# Substitutions in a minibinder against a YdhG-like protein

The target was a YdhG-like domain-containing protein from Alphaproteobacteria.

Target sequence: MAANDGGEGPGMVQSQATSVDDWLDGLAAAERPIFEQLRAACRQELANWEERMQWGMPGYGPSGRDNAVSFNAQKRHIAFYAGPTTVERFRERLAGIDCGKGCVRYRNTDRIDFAVLRAMLRDIHTRGGTMCRS

Starting binder sequence: NILDKIVELFPKAIEMFSDIMASEKQKEKFKEALEKNLPGLGKVEESENPEEVRKKFEPEFEKVMQEQMKAYDEEEEKKEQ

Backbone model:
Amino acid sequence: MAANDGGEGPGMVQSQATSVDDWLDGLAAAERPIFEQLRAACRQELANWEERMQWGMPGYGPSGRDNAVSFNAQKRHIAFYAGPTTVERFRERLAGIDCGKGCVRYRNTDRIDFAVLRAMLRDIHTRGGTMCRS
Amino acid sequence: NILDKIVELFPKAIEMFSDIMASEKQKEKFKEALEKNLPGLGKVEESENPEEVRKKFEPEFEKVMQEQMKAYDEEEEKKEQ
Repeated sequence: MAANDGGEGPGMVQSQATSVDDWLDGLAAAERPIFEQLRAACRQELANWEERMQWGMPGYGPSGRDNAVSFNAQKRHIAFYAGPTTVERFRERLAGIDCGKGCVRYRNTDRIDFAVLRAMLRDIHTRGGTMCRS
Repeated sequence: NILDKIVELFPKAIEMFSDIMASEKQKEKFKEALEKNLPGLGKVEESENPEEVRKKFEPEFEKVMQEQMKAYDEEEEKKEQ
């Protein structure tokens, strides 16, 4: 009988997903709604940018260019990669939220301020994902 | 130097995920992972087409980036305890 069939659980190919739809389908049911909200915010604020998987996670960027914003599910937080310029510009509005140089780590989904997050997305979009830098 | 090559080939990724290069410890871990998983990259000649080189190494580079950022974030989670 099949001895190796125990390795294929629902959603186990999340890091190898080829579309954001597939990535979302790989999430546990309890996690999916918040990432659907993140996706909706990105689609609304990043008009005309491409949605695609890059670096193993969902992201958005101008057509034909690397993604300029990405998000991912980590073990105990949501990682939102806005890049160092945007994270620095929003430092005060992100007070109390764990941030690295280029990422915002949301450890509790109840603490996601979507008004701030949408403002960060607008900043990224307006700046073209640092396209003005040569 | 493999780190210099990576910055040249994947500048947006390095910018977005700059935390894995924020300290000498993180840079060394990243360099070791790159050398292990992309062994031909350090031998690429400067005259070679950068777009073709990037295309060749991008799939494995993406795996390394994902793993490194996951490991980095897990270490940061432990420090918050």

All structures and binding outcomes described here were computed, not measured.

## Round 1: F61Y + E62L + D73S

On binder helix 5, Phe61 grazed target Trp55, while Glu62 packed against it and hydrogen-bonded to its backbone. Binder Asp73 bonded to target Gln74, Tyr81 and Arg105. The variant was predicted to lose affinity relative to the starting design, which remained the reference. Leu62 kept only the packing, Tyr61 had no steady partner, and Ser73 merely brushed target Gln74. Lost polar bonds probably contributed.

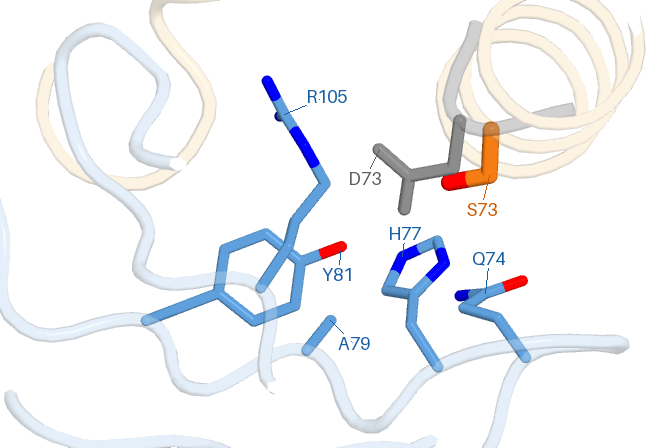
D73S, with the old side chain gray, the new one orange, and target residues including Gln74, Tyr81 and Arg105 blue. In every panel, a dashed line is a polar contact in that particular model; only those that persist from model to model count as bonds in the text.

## Round 2: F61V + E74N + E77R

Binder Phe61 and Glu74 lightly touched target Trp55 and Lys75, respectively, and binder Glu77 hydrogen-bonded to target His77. Together, these substitutions tended to worsen modelled binding. The pose shifted, and Arg77 lay near target Arg76 and Arg107, suggesting repulsion between positive charges.

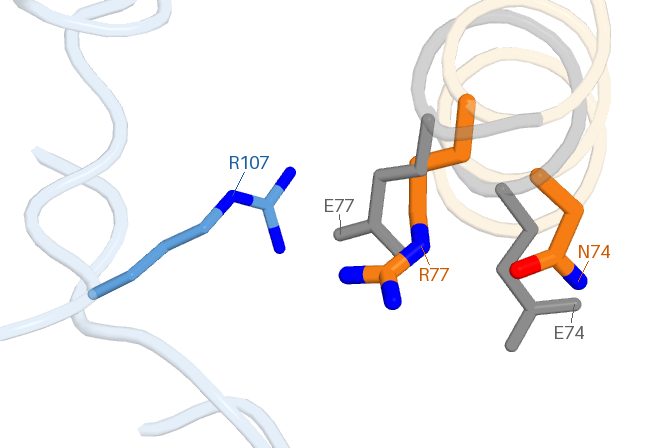
E77R and E74N with target Arg107, the old binder overlaid on the new pose.

## Round 3: M16Q

Met16, on binder helix 2, rested against target Ala68, Val69, Tyr81 and Ala82. The prediction for M16Q was a probable improvement, and it became the reference. Gln16 kept most of that packing and hydrogen-bonded to the target backbone at Asn67, Val69 and Ser70, and to the Ser70 side chain. Satisfying these polar groups was apparently one way to improve on methionine's fit.

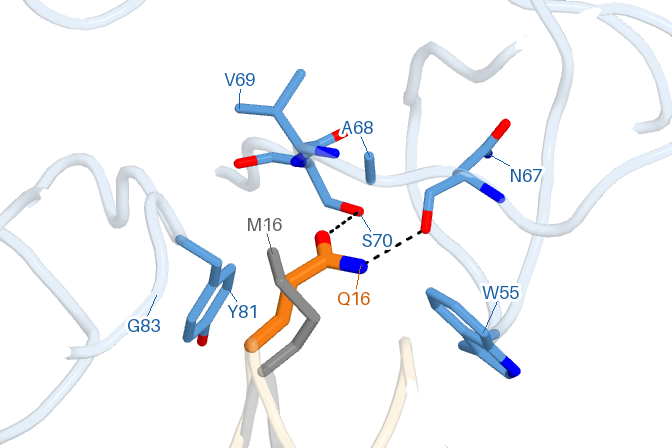
M16Q beside target Asn67, Ala68, Val69, Ser70 and Tyr81.

## Round 4: D19L

Asp19, on binder helix 2, lay against a target loop and hydrogen-bonded to its backbone at Lys101 and Gly102. Modelled with the target, D19L was seemingly a far weaker binder and was dropped. No reliable pose emerged. Leucine's side chain cannot accept hydrogen bonds, so an anchor was probably lost.

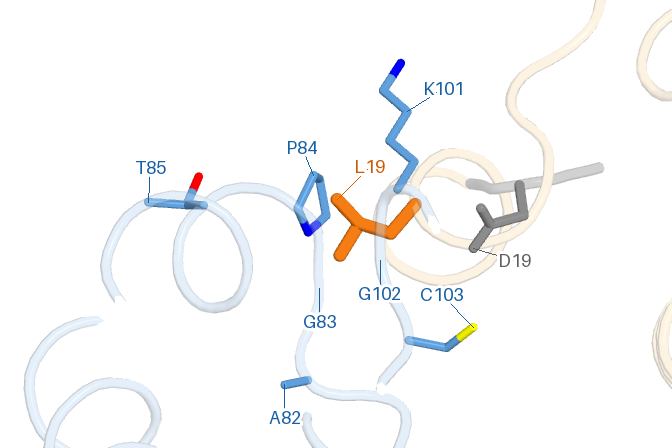
D19L overlaid on the earlier pose, near target Pro84, Lys101, Gly102 and Cys103.

## Round 5: D19P

Proline next replaced the same loop-binding Asp19. This variant was expected to lose much of its affinity and was discarded. Its placement was also uncertain. Proline can distort a helix, but the defect it shared with leucine was the missing carboxylate.

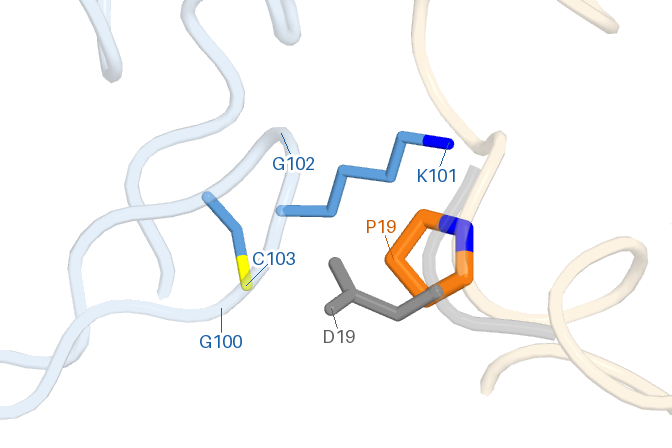
D19P with target Gly100, Lys101, Gly102 and Cys103.

## Round 6: A22W + Y72D + E77D

Binder Ala22 and Tyr72 skimmed target Lys101 and Arg105, respectively, while binder Glu77 bonded to target Arg76 and His77. The combination greatly worsened predicted binding and was not kept. Trp22 packed against target Lys101 and Asp77 formed a salt bridge with target Arg76, but Asp72 had no stable contact. Binder Gln16 lost its hold on target Val69, so the bulky tryptophan may have unsettled helix 2.

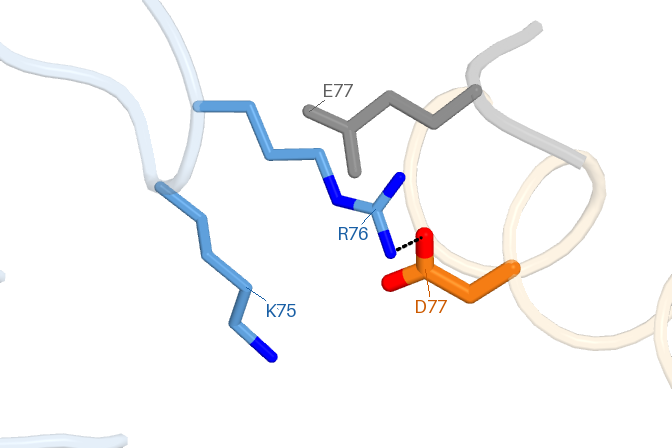
E77D near target Lys75 and Arg76, the old binder overlaid on the new pose.

## Round 7: F17R

Phe17, on binder helix 2, nestled against target Trp55, Met57 and Tyr81. For F17R, the computed verdict was a probable severe impairment, and phenylalanine stayed. The variant could not be placed with confidence, plausibly because this hydrophobic patch offered nothing to compensate for burying a charge.

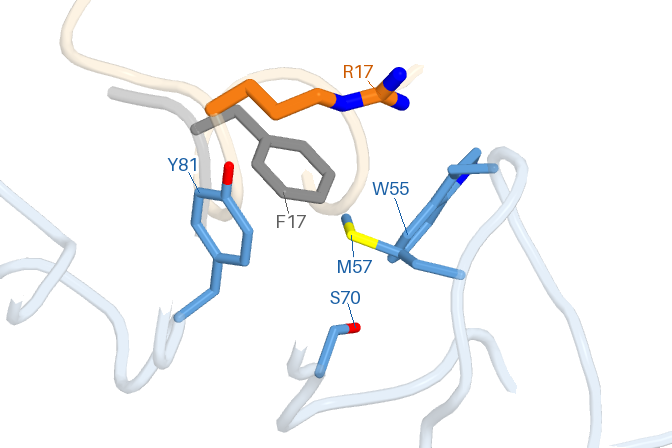
F17R with target Trp55, Met57, Ser70 and Tyr81.

## Round 8: E58L + F61Y + E76Q

Binder Glu58 hydrogen-bonded to target Gln54, Phe61 grazed target Trp55, and Glu76 formed a salt bridge with target Arg105. The modelled variant appeared to bind more weakly, so the reference stood. Leu58 lost contact and Tyr61 remained marginal. Gln76 still touched target Arg105 and gained a backbone bond to target Arg107, which perhaps could not repay the lost charge pair.

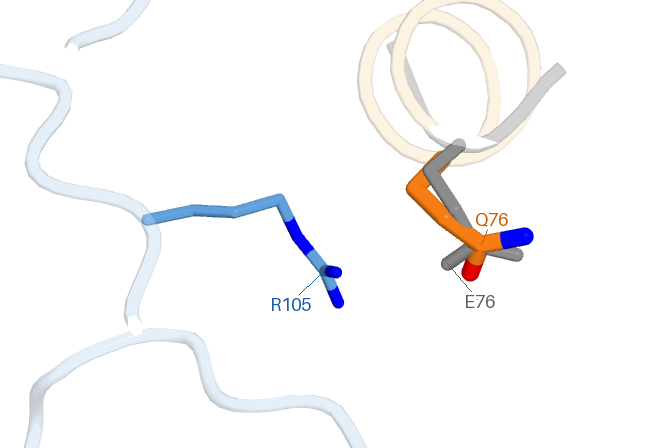
E76Q beside target Arg105.

## Round 9: K12E

Lys12, on binder helix 2, leaned against target Asp66. K12E was predicted to gain affinity and joined M16Q in the reference. Glu12 formed a salt bridge with target Arg65 and touched target Met131. That pairing evidently outweighed having the target's negative Asp66 nearby, a reason to inspect more than a residue's nearest charged neighbour.

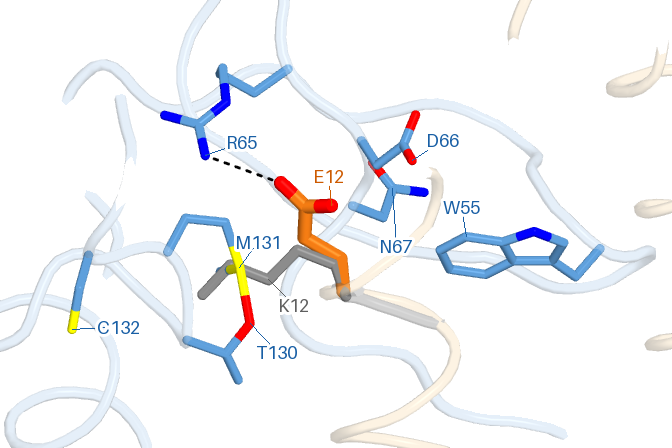
K12E near target Arg65, Asp66 and Met131.

## Round 10: Q16I + M69I + E77D

Binder Gln16 held its hydrogen-bond network around target Ser70, Met69 touched target Tyr81, and Glu77 gripped the target loop from Lys75 to His77. This set tended to improve computed binding and was carried forward whole. Ile16 gave up the hydrogen bonds but kept the packing, Ile69 reached target Met57 as well as Tyr81, and Asp77 still bonded to the loop. Better hydrophobic fit may have helped, though this round isolated no single cause.

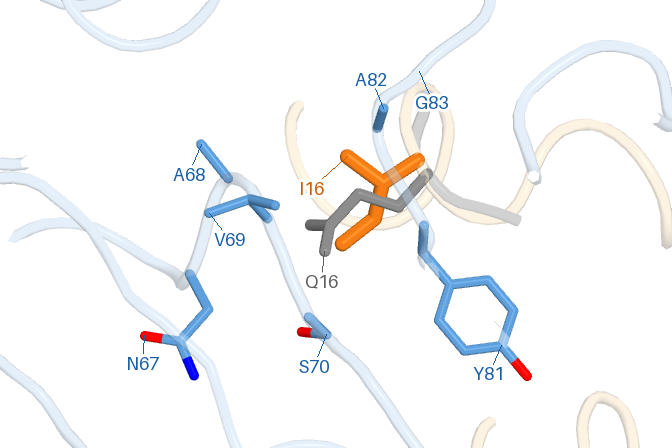
Q16I beside target Ala68, Val69, Ser70 and Tyr81.

## Round 11: E76F

Binder Glu76 paired with target Arg105 but also sat near target Asp98. The prediction for E76F was a probable impairment, so glutamate remained. Phe76 spread across target His77, Asp98, Arg105 and Arg107, yet broader packing seemed a poor trade for a salt bridge on such a charged surface.

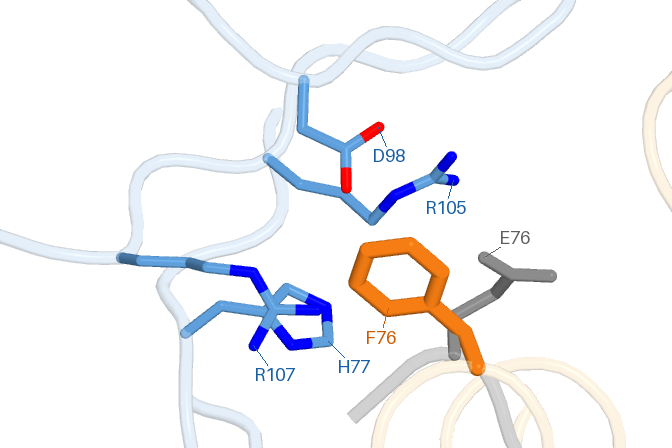
E76F among target His77, Asp98, Arg105 and Arg107.

## Round 12: I16T + D19E + E58D

Binder Ile16 packed against target Ala68, Val69 and Tyr81, Asp19 bound the target backbone from Lys101 to Cys103, and Glu58 lay near target Asp66. In the modelled complex, the variant looked a far weaker binder and was set aside. Glu19 preserved the backbone bonds and Asp58 had no lasting contact. Thr16 only brushed its site, making lost packing a plausible but unproven cause.

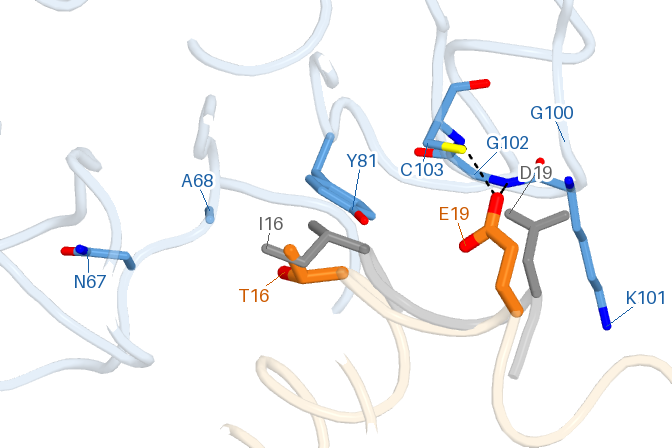
D19E and I16T with target Ala68, Tyr81 and Gly100 through Cys103.

## Round 13: D73L

Binder Asp73 hydrogen-bonded to target Gln74 and Tyr81. D73L was expected to lose affinity and was not retained. Leu73 touched target Val13 and Gln74 but could not replace those bonds. As with serine earlier, this suggested that the site preferred a carboxylate.

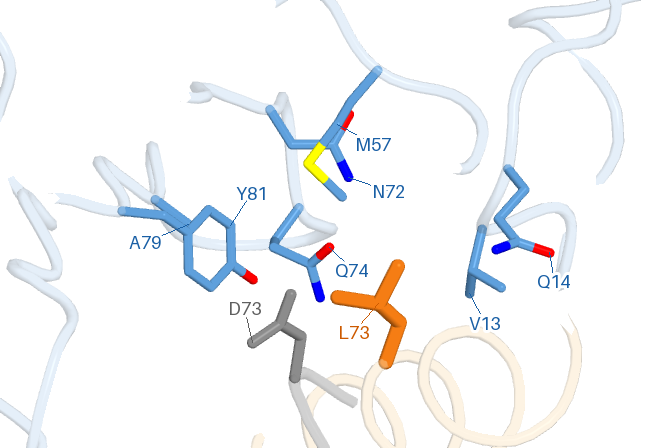
D73L near target Val13, Gln74 and Tyr81.

## Round 14: E12Y + I69Y + Y72D

Binder Glu12 paired with target Arg65, Ile69 rested on target Met57 and Tyr81, and Tyr72 hydrogen-bonded to target Arg105. These substitutions sharply worsened predicted binding, leaving the reference unchanged. Without a trustworthy pose, explanations such as the lost salt bridge or crowding by Tyr69 remained guesses.

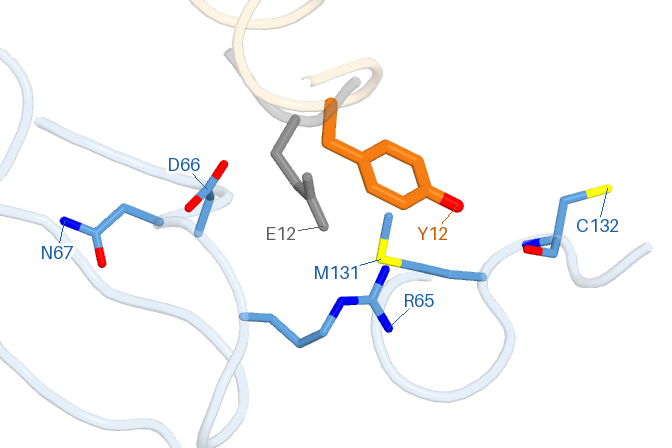
E12Y overlaid on the earlier pose, near target Arg65, Asp66 and Met131.

## Round 15: E46P

Glu46 sat in a binder loop with no steady target contact. E46P was computed to be a probable wash and was not adopted. Pro46 was likewise out of contact, and the loop presumably tolerated its rigidity.

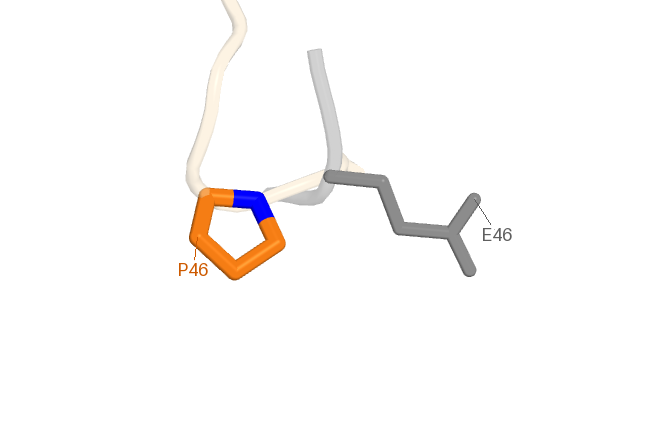
E46P, with no target residue close enough to be drawn.

## Round 16: E12P + I16R + Y72K

Binder Glu12 engaged target Arg65, Ile16 sat against target Ala68, Val69 and Tyr81, and Tyr72 bonded to target Arg105. As modelled, the variant was seemingly a much weaker binder and was discarded. Pro12 lost the salt bridge, Arg16 held only target Ala68, and Lys72 brought positive charge near target Arg105. Any of these could have contributed.

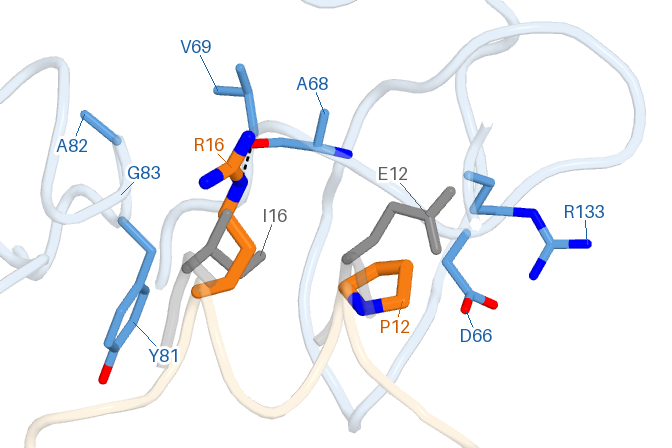
I16R and E12P with target Asp66, Ala68, Val69 and Tyr81.

## Round 17: K70A + D73E + E80A

On binder helix 5, Lys70 had no steady partner, Asp73 bonded to target Gln74 and Tyr81, and Glu80 grazed target Arg107. The variant was predicted to gain affinity and became the reference. Ala70 packed against target Val13 and Ala80 against target Arg107. Glu73 hydrogen-bonded to target His77 and Tyr81, and binder Asp77 gained a salt bridge with target Arg107. Smaller side chains around a longer acid may have seated the helix better.

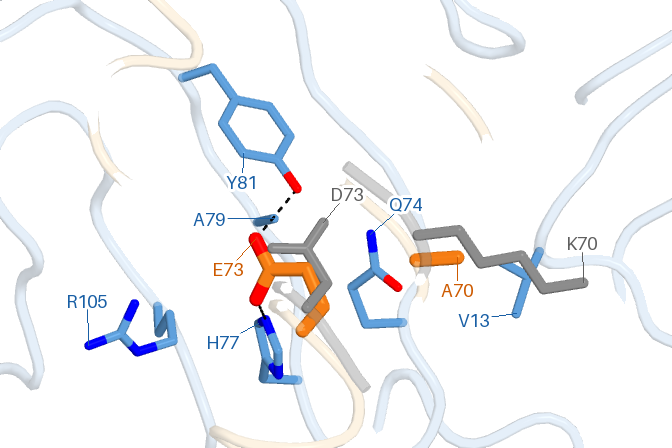
D73E and K70A near target Val13, Gln74, His77 and Tyr81.

## Round 18: I16M + E73D + D77E

These substitutions restored starting residues. Binder Ile16 had touched target Ala68, Val69 and Tyr81, Glu73 had bonded to target His77 and Tyr81, and Asp77 had paired with target Arg107. The reversion greatly worsened computed binding and was dropped. The restored residues all made contacts, but that salt bridge vanished, and binder Phe61 and Glu62 lost interactions with target Trp55. The contacts did not fully explain so large a decline.

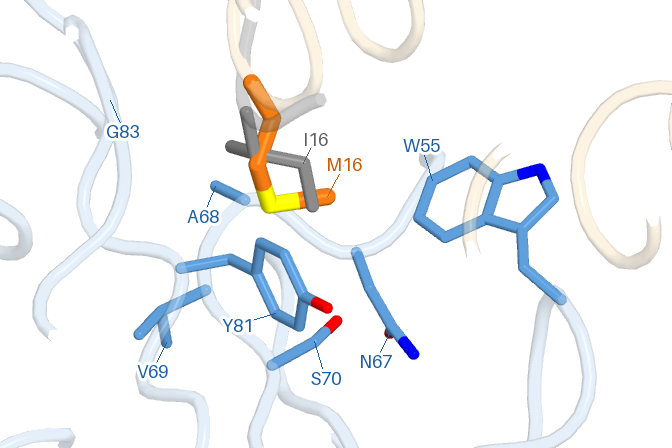
I16M beside target Trp55, Ala68, Val69 and Tyr81.

## Round 19: I16Q

Binder Ile16, still against target Ala68, Val69 and Tyr81, was changed alone. The prediction for I16Q was a probable tie, so isoleucine stayed. Gln16 recovered its hydrogen bonds, while binder Phe61 lost its packing on target Trp55. Polar bonding and hydrophobic fit seemed comparable solutions here, hinting that the gain in round 10 involved the other substitutions.

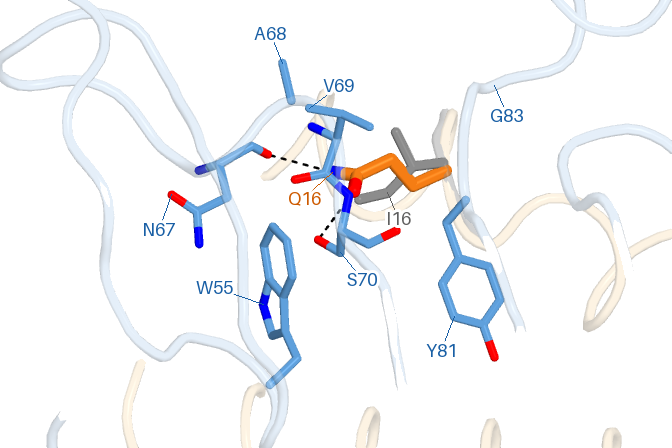
I16Q beside target Asn67, Val69, Ser70 and Tyr81.

## The final design

The best design came from round 17 and carried K12E + M16I + M69I + K70A + D73E + E77D + E80A. It was predicted to bind far better than the start, with a confidently modelled interface.

Final binder sequence: NILDKIVELFPEAIEIFSDIMASEKQKEKFKEALEKNLPGLGKVEESENPEEVRKKFEPEFEKVMQEQIAAYEEEEDKKAQ

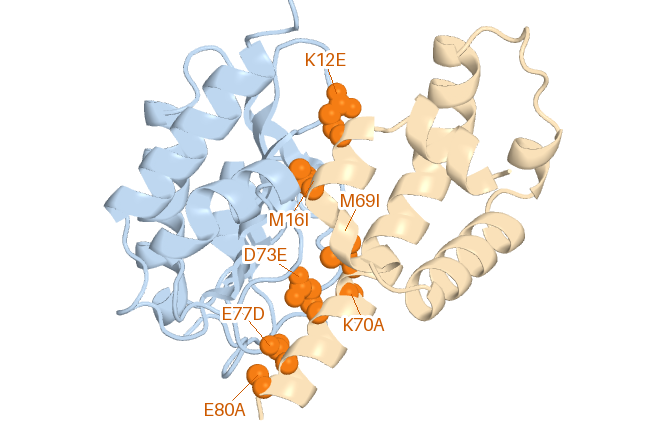
The final complex, with the target pale blue, the binder pale orange and side chains that differ from the start as orange spheres.

## What this target wants from a binder

On binder helix 2, the predictions favored Phe17 against target Trp55, Met57 and Tyr81, and Asp19 against the target backbone from Lys101 to Cys103. These positions suffered most from single substitutions. Binder position 16 did best with isoleucine or glutamine, and position 12 with an acid facing target Arg65.

On binder helix 5, they favored acids at 73, for hydrogen bonds around target Tyr81, and at 76, for pairing with target Arg105. The binder's Glu62, Ile69, Ala70, Tyr72, Asp77 and Ala80 also belonged to the preferred interface, though they were only ever changed in combinations.

The predictions disfavored arginine at binder position 17 and nonpolar replacements for the acids at 19, 73 and 76, even where these added packing. Less certainly, they argued against threonine or arginine at 16, and against positive charges at 72 or 77, beside the target's arginines.